# A helical minibinder against chloroplastic ATP synthase subunit delta

A lone tyrosine marks this site on chloroplastic ATP synthase subunit delta, set among nonpolar helical side chains with arginines nearby. The binder is a 94-residue helical miniprotein. Nothing is measured in a lab: every structure and every effect here is a computed prediction.

Target sequence: MLVVKIAVPYAEALLELANANSSLKETTNDINIVSQFLANSSDLKKFLGNPLITRDAKKGVLKDVLGEQIGEKTLTFLMLLVDRGRIAYLDGIAYKFLELSYKEESIEIAKVTSSVQLSAQQQKTIAEKLKKITGAKQIKLALKVDPQLIGGFTIEIGSKLIDTSIRGQLKQISTLLGAV

Starting binder: MEKYKKKLEEIAEKIENAKTKEEKEKAFKEAEKEVDKLLEELKNDKSLSKKEKKKVLENEFEELSKLVREKNGDEYAAVLDKKALLARFYMGLV

Folding the sequences together gives this model.
């Protein structure tokens, strides 16, 4: 499937709305339905792409075909694409959205090793910071206590290691000062 | 309503006046930032009804998007369309 670059901002908008409403799974299901209808009906694709067909006619067909199949917010988004004159790119928009949605559904697991047991608030703070750094939708912490750490903690997520322990900080300071 | 039209016309003038490829890219990047600020002002503007906010988005932002399409291309216009689409949803104007 060739995805034209113009489809990307609209797919990103739908992803952002789905995330803001905590409805990514529901919206993804809706867009799979839309993609299936477009794949199974070349007439529907030609109809939506025909500039001689009025916006009201296109909206009517979308409501009749999809109104009972997809959620109201997803249907409203399609109606706005008609109003902006971009419904012709629906096939590309749907494809790009599914690509982005499946990529985002990855759950990142962070192995957190600390010298003492982390409080619930410390765990929450770590998870929120890791979301910002990695861009992951969800962070799951695998906690371990290692008394050999001199304060602080280490975090392993994917191929990255973050070492905030005093032992690790002292090693970094020694390197900076030339004391190897 | 009139301040949003005036501000959007000022953004449009900068887009219209850009001549070189570098100038067009700079003007668009500045327009993006100004549009973001303007949409936030519109969202928080308690002096306008939902109907009035919808009119600003449908009339004034659409005109800017059409100009950007003509001057910078479809991909640039799509970036602005994304912002207006999101604004309509976030403001409850759909």
């Amino acid at each position: 499937m060739l995805v034209v670059k113009i489809a990307v901002p609209y797919a990103e908008a739908l992803l952002e709305l789905a995330n803001a409403n905590s409805s990514l799974k529901e919206t993804t299901n809706d867009i799979n339905i839309v993609s299936q209808f477009l794949a199974n009906s070349s007439d529907l694709k030609k109809f939506l792409g025909n500039p001689l067909i009025t916006r009201d006619a296109k909206k009517g067909v979308l409501k009749d075909v999809l109104g009972e199949q997809i959620g109201e917010k997803t249907l409203t988004f399609l109606m706005l694409l008609v109003d902006r004159g971009r419904i012709a790119y629906l096939d590309g928009i749907a494809y790009k959205f599914l690509e982005l949605s499946y990529k985002e559904e990855s759950i990142e697991i962070a192995k957190v090793t600390s010298s003492v047991q982390l409080s619930a608030q410390q765990q929450k703070t770590i998870a929120e910071k890791l979301k910002k750094i990695t861009g992951a939708k969800q962070i799951k912490l695998a906690l371990k206590v290692d008394p050999q750490l001199i304060g602080g903690f280490t975090i392993e997520i994917g191929s990255k290691l973050i070492d905030t322990s005093i032992r690790g900080q002292l090693k970094q300071i020694s390197t900076l000062l030339g004391a190897v | 309503m009139e301040k949003y039209k005036k501000k959007l016309e000022e953004i449009a003038e900068k887009i219209e006046n850009a001549k070189t490829k570098e100038e067009k890219e700079k003007a668009f990047k500045e327009a993006e930032k100004e549009v973001d600020k303007l949409l936030e002002e519109l969202k928080n503007d308690k002096s306008l009804s939902k109907k009035e906010k919808k009119k600003v988005l449908e009339n004034e932002f659409e005109e800017l998007s059409k100009l950007v399409r003509e001057k910078n291309g479809d991909e640039y216009a799509a970036v602005l369309d994304k912002k207006a689409l999101l604004a309509r949803f976030y403001m409850g104007l759909v």

At the start, binder helix 4 supplies most of the interface, with helix 3 alongside. Each design changes the incumbent, the best binder so far, and is compared with it. Changes carry forward only when a design becomes the incumbent.

## 1. Tyrosine 90 to alanine

Changing tyrosine 90 to alanine is expected to hurt. On helix 4, Tyr90 lies against target Glu16 and Leu17 and hydrogen-bonds to the glutamate. Alanine has neither ring nor hydroxyl, which may be why the binder's placement becomes uncertain.

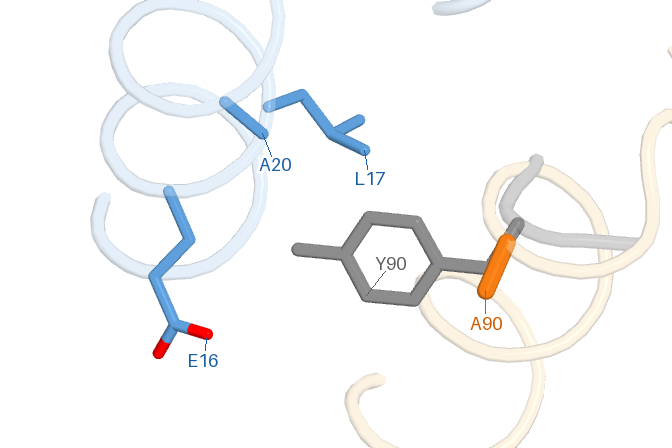
Tyrosine 90 to alanine, with the old side chain gray, the new one orange, and target Glu16, Leu17 and Ala20 blue. In every panel, a dashed line is a polar contact in that particular model; the discussion ignores those that don't recur across predictions.

## 2. Positions 79, 82 and 85

Together, valine 79 to isoleucine, lysine 82 to asparagine and leucine 85 to tyrosine are expected to hurt badly. In the incumbent's helix 4, Val79 grazes target Pro9, Lys82 forms a salt bridge with target Glu12, and Leu85 meets target Tyr10 and Leu80. No reliable arrangement emerges afterward. Lost charge and crowding are both plausible, but the changes cannot be separated.

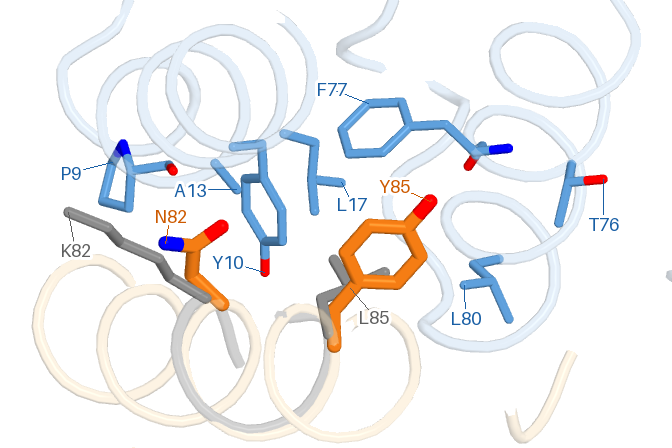
Leucine 85 to tyrosine and lysine 82 to asparagine, overlaid on the incumbent's pose near target Pro9, Tyr10, Ala13 and Leu80.

## 3. Leucine 86 to asparagine

This design takes leucine 86 to asparagine, which is expected to hurt. From helix 4, Leu86 covers target Ala13, Glu16 and Leu17. The variant has no dependable docking position, perhaps because a polar amide suits this largely nonpolar patch poorly.

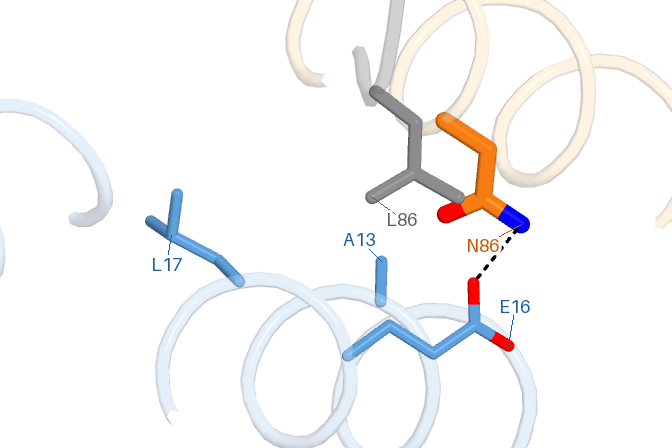
Leucine 86 to asparagine beside target Ala13, Glu16 and Leu17.

## 4. Alanine 12 to isoleucine

Little difference is expected from alanine 12 to isoleucine. Neither side chain keeps in contact with the target from this helix 1 position, and the starting binder remains the incumbent.

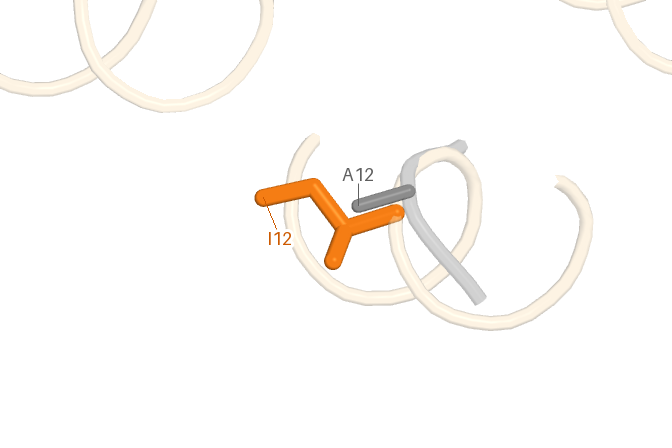
Alanine 12 to isoleucine, with no target residue close enough to draw.

## 5. Aspartate 81 to glutamine

Aspartate 81 to glutamine is expected to hurt. Asp81, on helix 4, hydrogen-bonds to target Tyr10 and forms salt bridges with target Arg84 and Arg86. Glutamine is longer and neutral, so it probably serves this basic corner less well, and the modelled complex becomes uncertain.

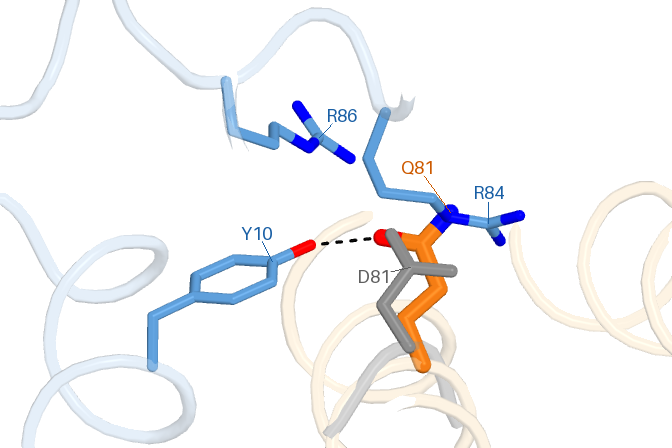
Aspartate 81 to glutamine near target Tyr10, Arg84 and Arg86.

## 6. Serine 65 to threonine

Serine 65 to threonine is expected to help, and this design becomes the incumbent. On helix 3, Ser65 only brushes target Arg84, while Thr65 has no consistent target contact. Binder Arg88 also comes near target Arg84, normally an unfavorable pairing. The contacts do not explain the gain.

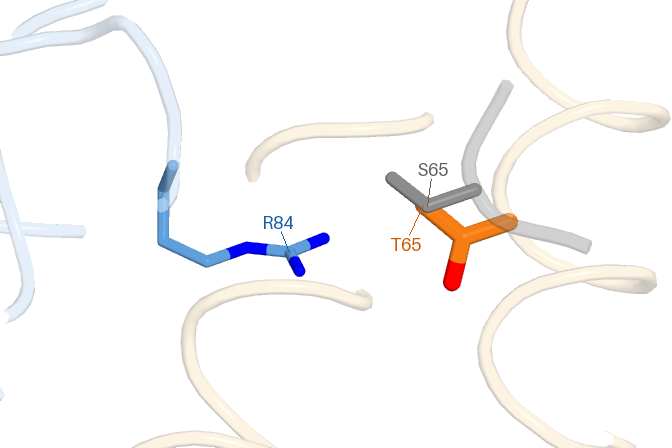
Serine 65 to threonine, shown with target Arg84.

## 7. Lysine 82 to methionine

Changing lysine 82 to methionine is expected to hurt greatly. Lys82 rests on target Pro9 and Ala13 and pairs with target Glu12. Methionine keeps a long, flexible chain, yet the binder cannot be placed reliably, suggesting that the charged tip matters.

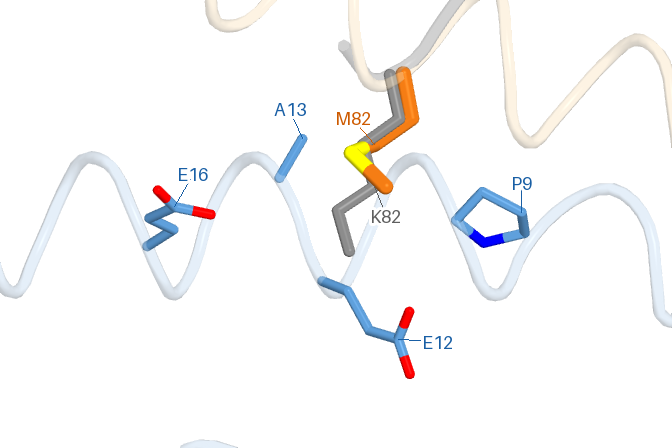
Lysine 82 to methionine beside target Pro9, Glu12, Ala13 and Glu16.

## 8. Positions 74, 85 and 89

This design combines aspartate 74 to asparagine, leucine 85 to lysine and phenylalanine 89 to tyrosine, and is expected to hurt severely. Along the incumbent's helix 4, Asp74 pairs with target Arg86, Leu85 touches target Leu80, and Phe89 nestles among target Leu17, Thr76, Phe77 and Leu80. The variant's geometry is unresolved. Adding polar groups to a nonpolar face is a likely cost, though no change is isolated.

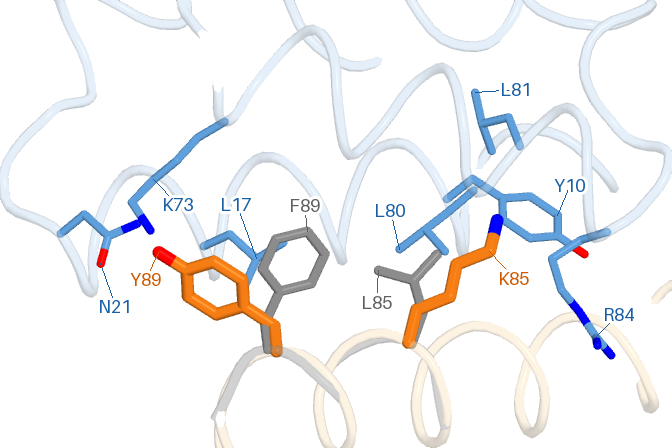
Phenylalanine 89 to tyrosine and leucine 85 to lysine, overlaid on the incumbent's pose near target Tyr10, Leu17, Leu80 and Arg84.

## 9. Valine 94 to leucine

Valine 94 to leucine is expected to hurt considerably. Val94, in the binder's terminal loop, leans on target Thr76. With leucine, no trustworthy arrangement appears. The longer side chain may not fit, though the contacts hardly explain so large an effect.

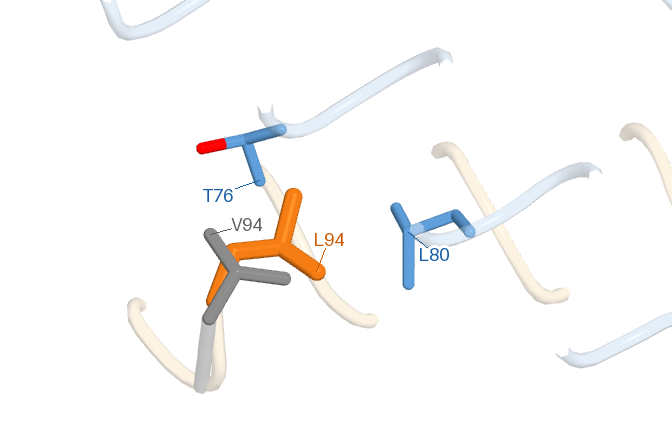
Valine 94 to leucine near target Thr76 and Leu80.

## 10. Arginine 88 to methionine

Arginine 88 to methionine is expected to help greatly, and joins Thr65 in the new incumbent. Arg88, on helix 4, holds a positive charge near target Arg84, whereas Met88 settles against target Leu80. The gain plausibly comes from trading repulsion for nonpolar contact. Target Arg86 also switches its salt bridge from binder Asp74 to Asp81, while binder Leu85 reaches target Arg84 and binder Val94 reaches target Leu80.

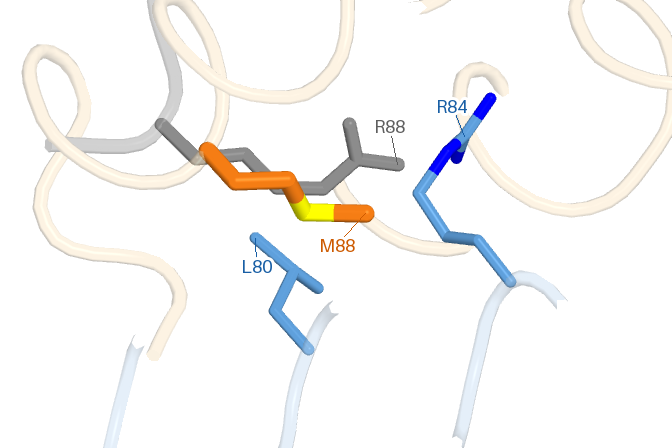
Arginine 88 to methionine beside target Leu80 and Arg84.

## 11. Lysine 82 to glutamate

The charge reversal of lysine 82 to glutamate is expected to hurt badly. Glu82 still touches target Pro9 and Ala13, but the salt bridge to target Glu12 is gone. Its carboxylate sits near target Glu12 and Glu16, making repulsion a likely contributor.

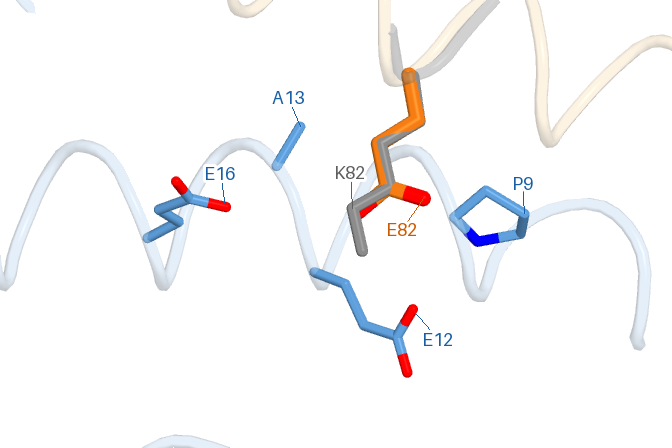
Lysine 82 to glutamate with target Pro9, Glu12, Ala13 and Glu16.

## 12. Alanine 78 to tyrosine

Taking alanine 78 to tyrosine is expected to hurt a great deal. Ala78, on helix 4, tucks against target Pro9 and Tyr10, whereas the ring meets target Ile6 and Arg86. Contacts shift along the helix, with binder Asp74 leaving target Ile6 and binder Phe89 leaving target Phe77. A small residue probably lets the helix sit close.

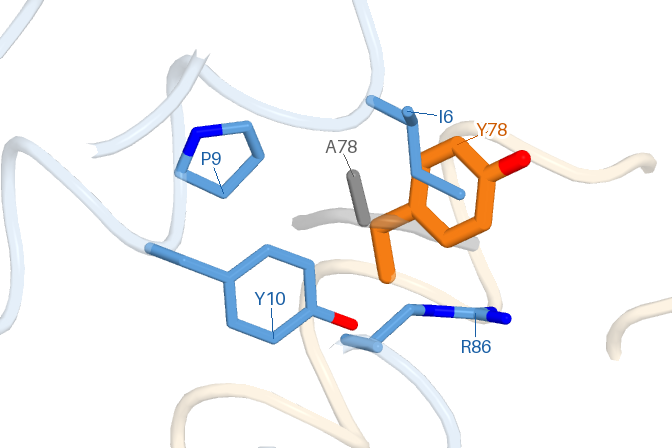
Alanine 78 to tyrosine among target Ile6, Pro9, Tyr10 and Arg86.

## 13. Leucine 86 to asparagine

On the present incumbent, leucine 86 to asparagine is expected to hurt severely. Asn86 hydrogen-bonds to target Glu16 but gives up leucine's packing against target Ala13, Glu16 and Leu17. Binder Tyr90 loses its own hydrogen bond to that glutamate and its contact with target Leu17. Even a new salt bridge from binder Lys82 to target Glu16 apparently cannot compensate.

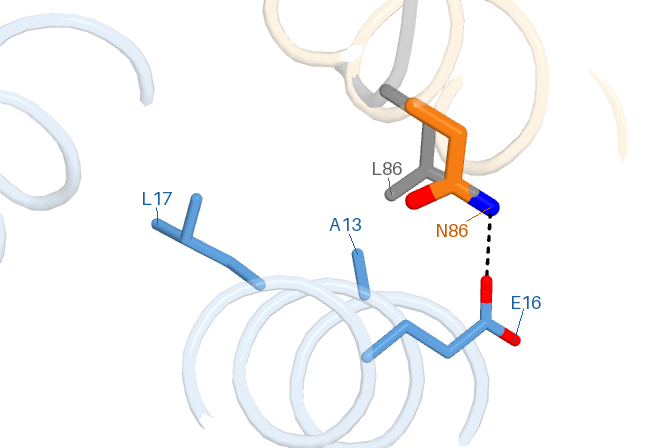
Leucine 86 to asparagine facing target Ala13, Glu16 and Leu17.

## 14. Phenylalanine 89 to tyrosine

Made alone, phenylalanine 89 to tyrosine is expected to hurt greatly. The ring stays against target Leu17, Thr76 and Leu80 and gains a hydrogen bond to target Asn21, but leaves target Phe77. Binder Tyr90 also stops hydrogen-bonding to target Glu16. Accommodating the hydroxyl may pull the ring from its nonpolar seat.

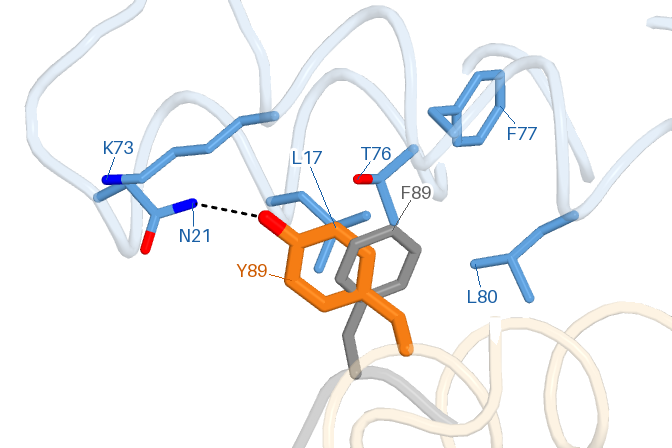
Phenylalanine 89 to tyrosine among target Leu17, Asn21, Thr76, Phe77 and Leu80.

## 15. Positions 57, 75 and 94

Together, leucine 57 to glycine, glutamate 75 to tyrosine and valine 94 to alanine are expected to help, and all enter the incumbent. On helix 3, Leu57 skims target Arg84, while Gly57 hydrogen-bonds to it through the backbone. On helix 4, Tyr75 gives up glutamate's salt bridge with target Lys5 but lies across both that lysine and target Pro9. Ala94 retains target Leu80 and releases target Thr76.

Elsewhere, binder Ala78 gains target Ile6, while salt bridges from binder Glu62, Asp81 and Lys82 to target Arg84, Arg86 and Glu12, respectively, disappear. A closer fit may outweigh those losses, but no single change can take the credit.

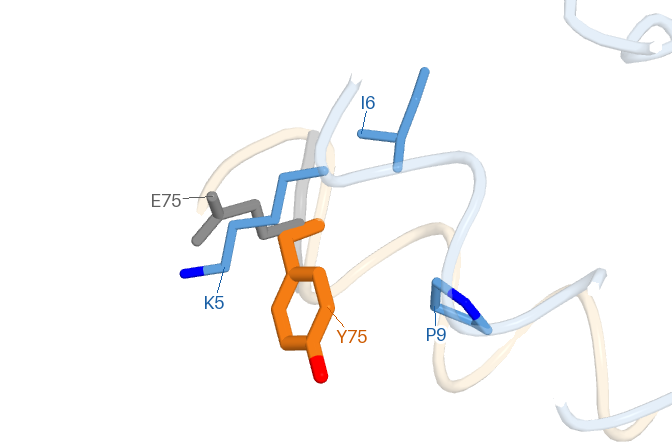
Glutamate 75 to tyrosine beside target Lys5, Ile6 and Pro9.

## 16. Lysine 82 to methionine

In this background, lysine 82 to methionine is expected to hurt badly. Lys82 now lies against target Pro9, Tyr10 and Ala13 without a salt bridge, yet methionine still leaves the docking uncertain. The pairing with target Glu12 therefore cannot be the whole explanation. Longer-range attraction to the target's nearby glutamates may contribute.

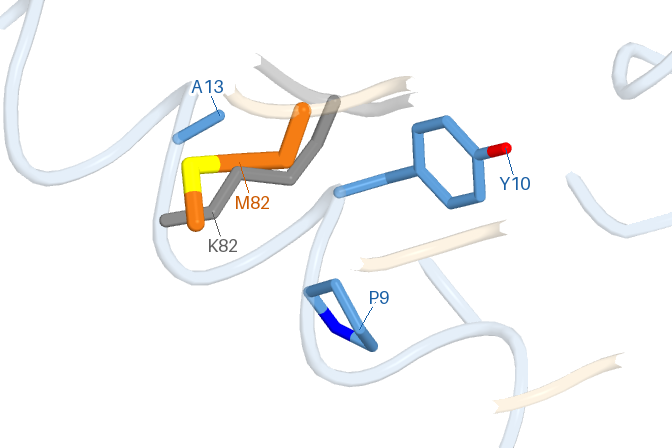
Lysine 82 to methionine near target Pro9, Tyr10 and Ala13.

## 17. Positions 81, 82 and 94

Combining aspartate 81 to threonine, lysine 82 to methionine and alanine 94 to valine is expected to hurt severely. In the incumbent, Asp81 links target Tyr10 and Arg84, Lys82 covers target Pro9, Tyr10 and Ala13, and Ala94 touches target Leu80. The new contacts cannot be read reliably. Met82 is damaging enough alone, so the share of the other changes is unknown.

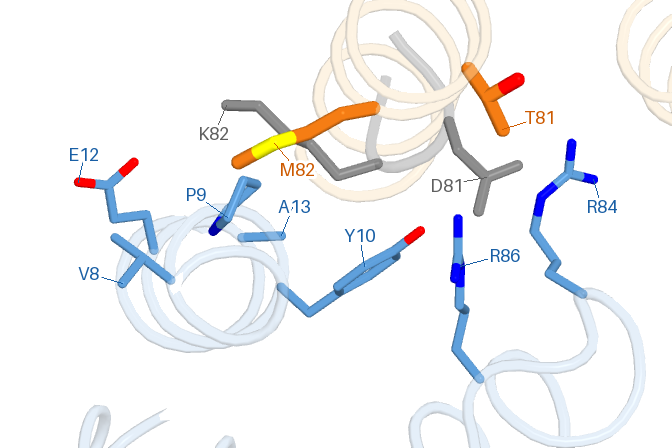
Lysine 82 to methionine and aspartate 81 to threonine, overlaid on the incumbent's pose near target Pro9, Tyr10, Glu12 and Arg84.

## 18. Positions 57, 69 and 85

Glycine 57 to alanine, arginine 69 to tryptophan and leucine 85 to histidine are jointly expected to hurt greatly. Ala57 loses the backbone hydrogen bond to target Arg84. Trp69, on helix 3, removes a positive charge near target Arg86 but finds no lasting contact. His85 keeps target Leu80 and Arg84 while losing target Tyr10, Phe77 and Leu81. Thinner central packing is a plausible cause, though not an isolated one.

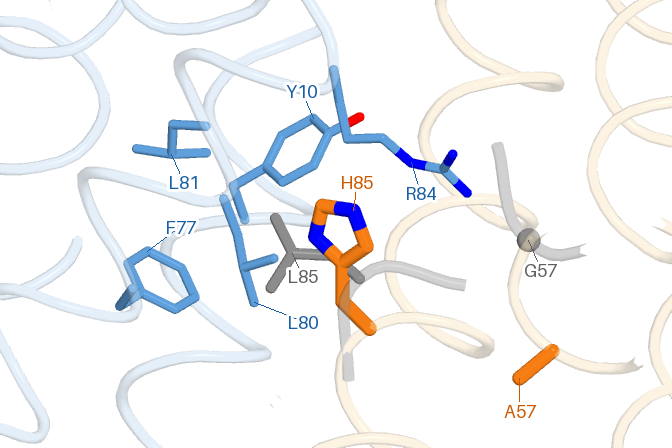
Leucine 85 to histidine and glycine 57 to alanine with target Tyr10, Phe77, Leu80, Leu81 and Arg84.

## What the target wants

Design 15 is the best overall and is predicted to be far better than the start. It carries Gly57, Thr65, Tyr75, Met88 and Ala94.

Final binder: MEKYKKKLEEIAEKIENAKTKEEKEKAFKEAEKEVDKLLEELKNDKSLSKKEKKKVGENEFEELTKLVREKNGDYYAAVLDKKALLAMFYMGLA

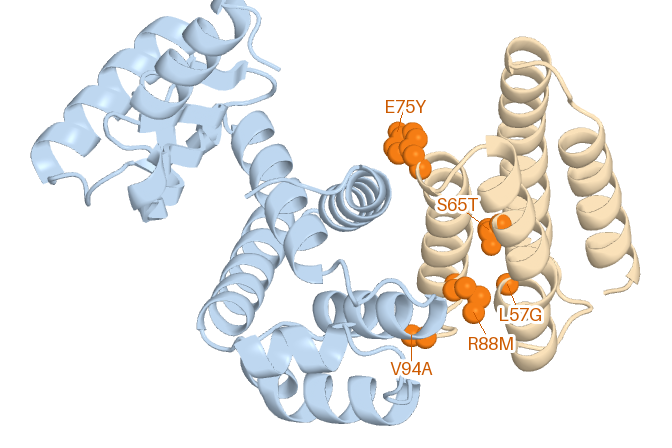
The whole final complex, with the target pale blue, the binder pale orange, and side chains that differ from the start as orange spheres.

The predictions favor an interface carried by binder helix 4 with a nonpolar center: leucine at 85 against target Tyr10, Phe77 and Leu80, leucine at 86 over target Ala13 and Leu17, and phenylalanine at 89 between target Leu17 and Leu80. Around these, they favor a small alanine at 78, aspartate at 81 for target Tyr10 and Arg84, lysine at 82, tyrosine at 90, and neutral methionine over arginine at 88. Threonine at 65 is favored for unclear reasons, and Gly57, Tyr75 and Ala94 are supported only as a group.

The predictions disfavor bulk at binder position 78, leucine at 94, loss of the charge at 81 or 82, and a positive charge at 88 beside target Arg84. They also disfavor the polar replacements at 86 and 89, where a new hydrogen bond comes at the expense of nonpolar packing.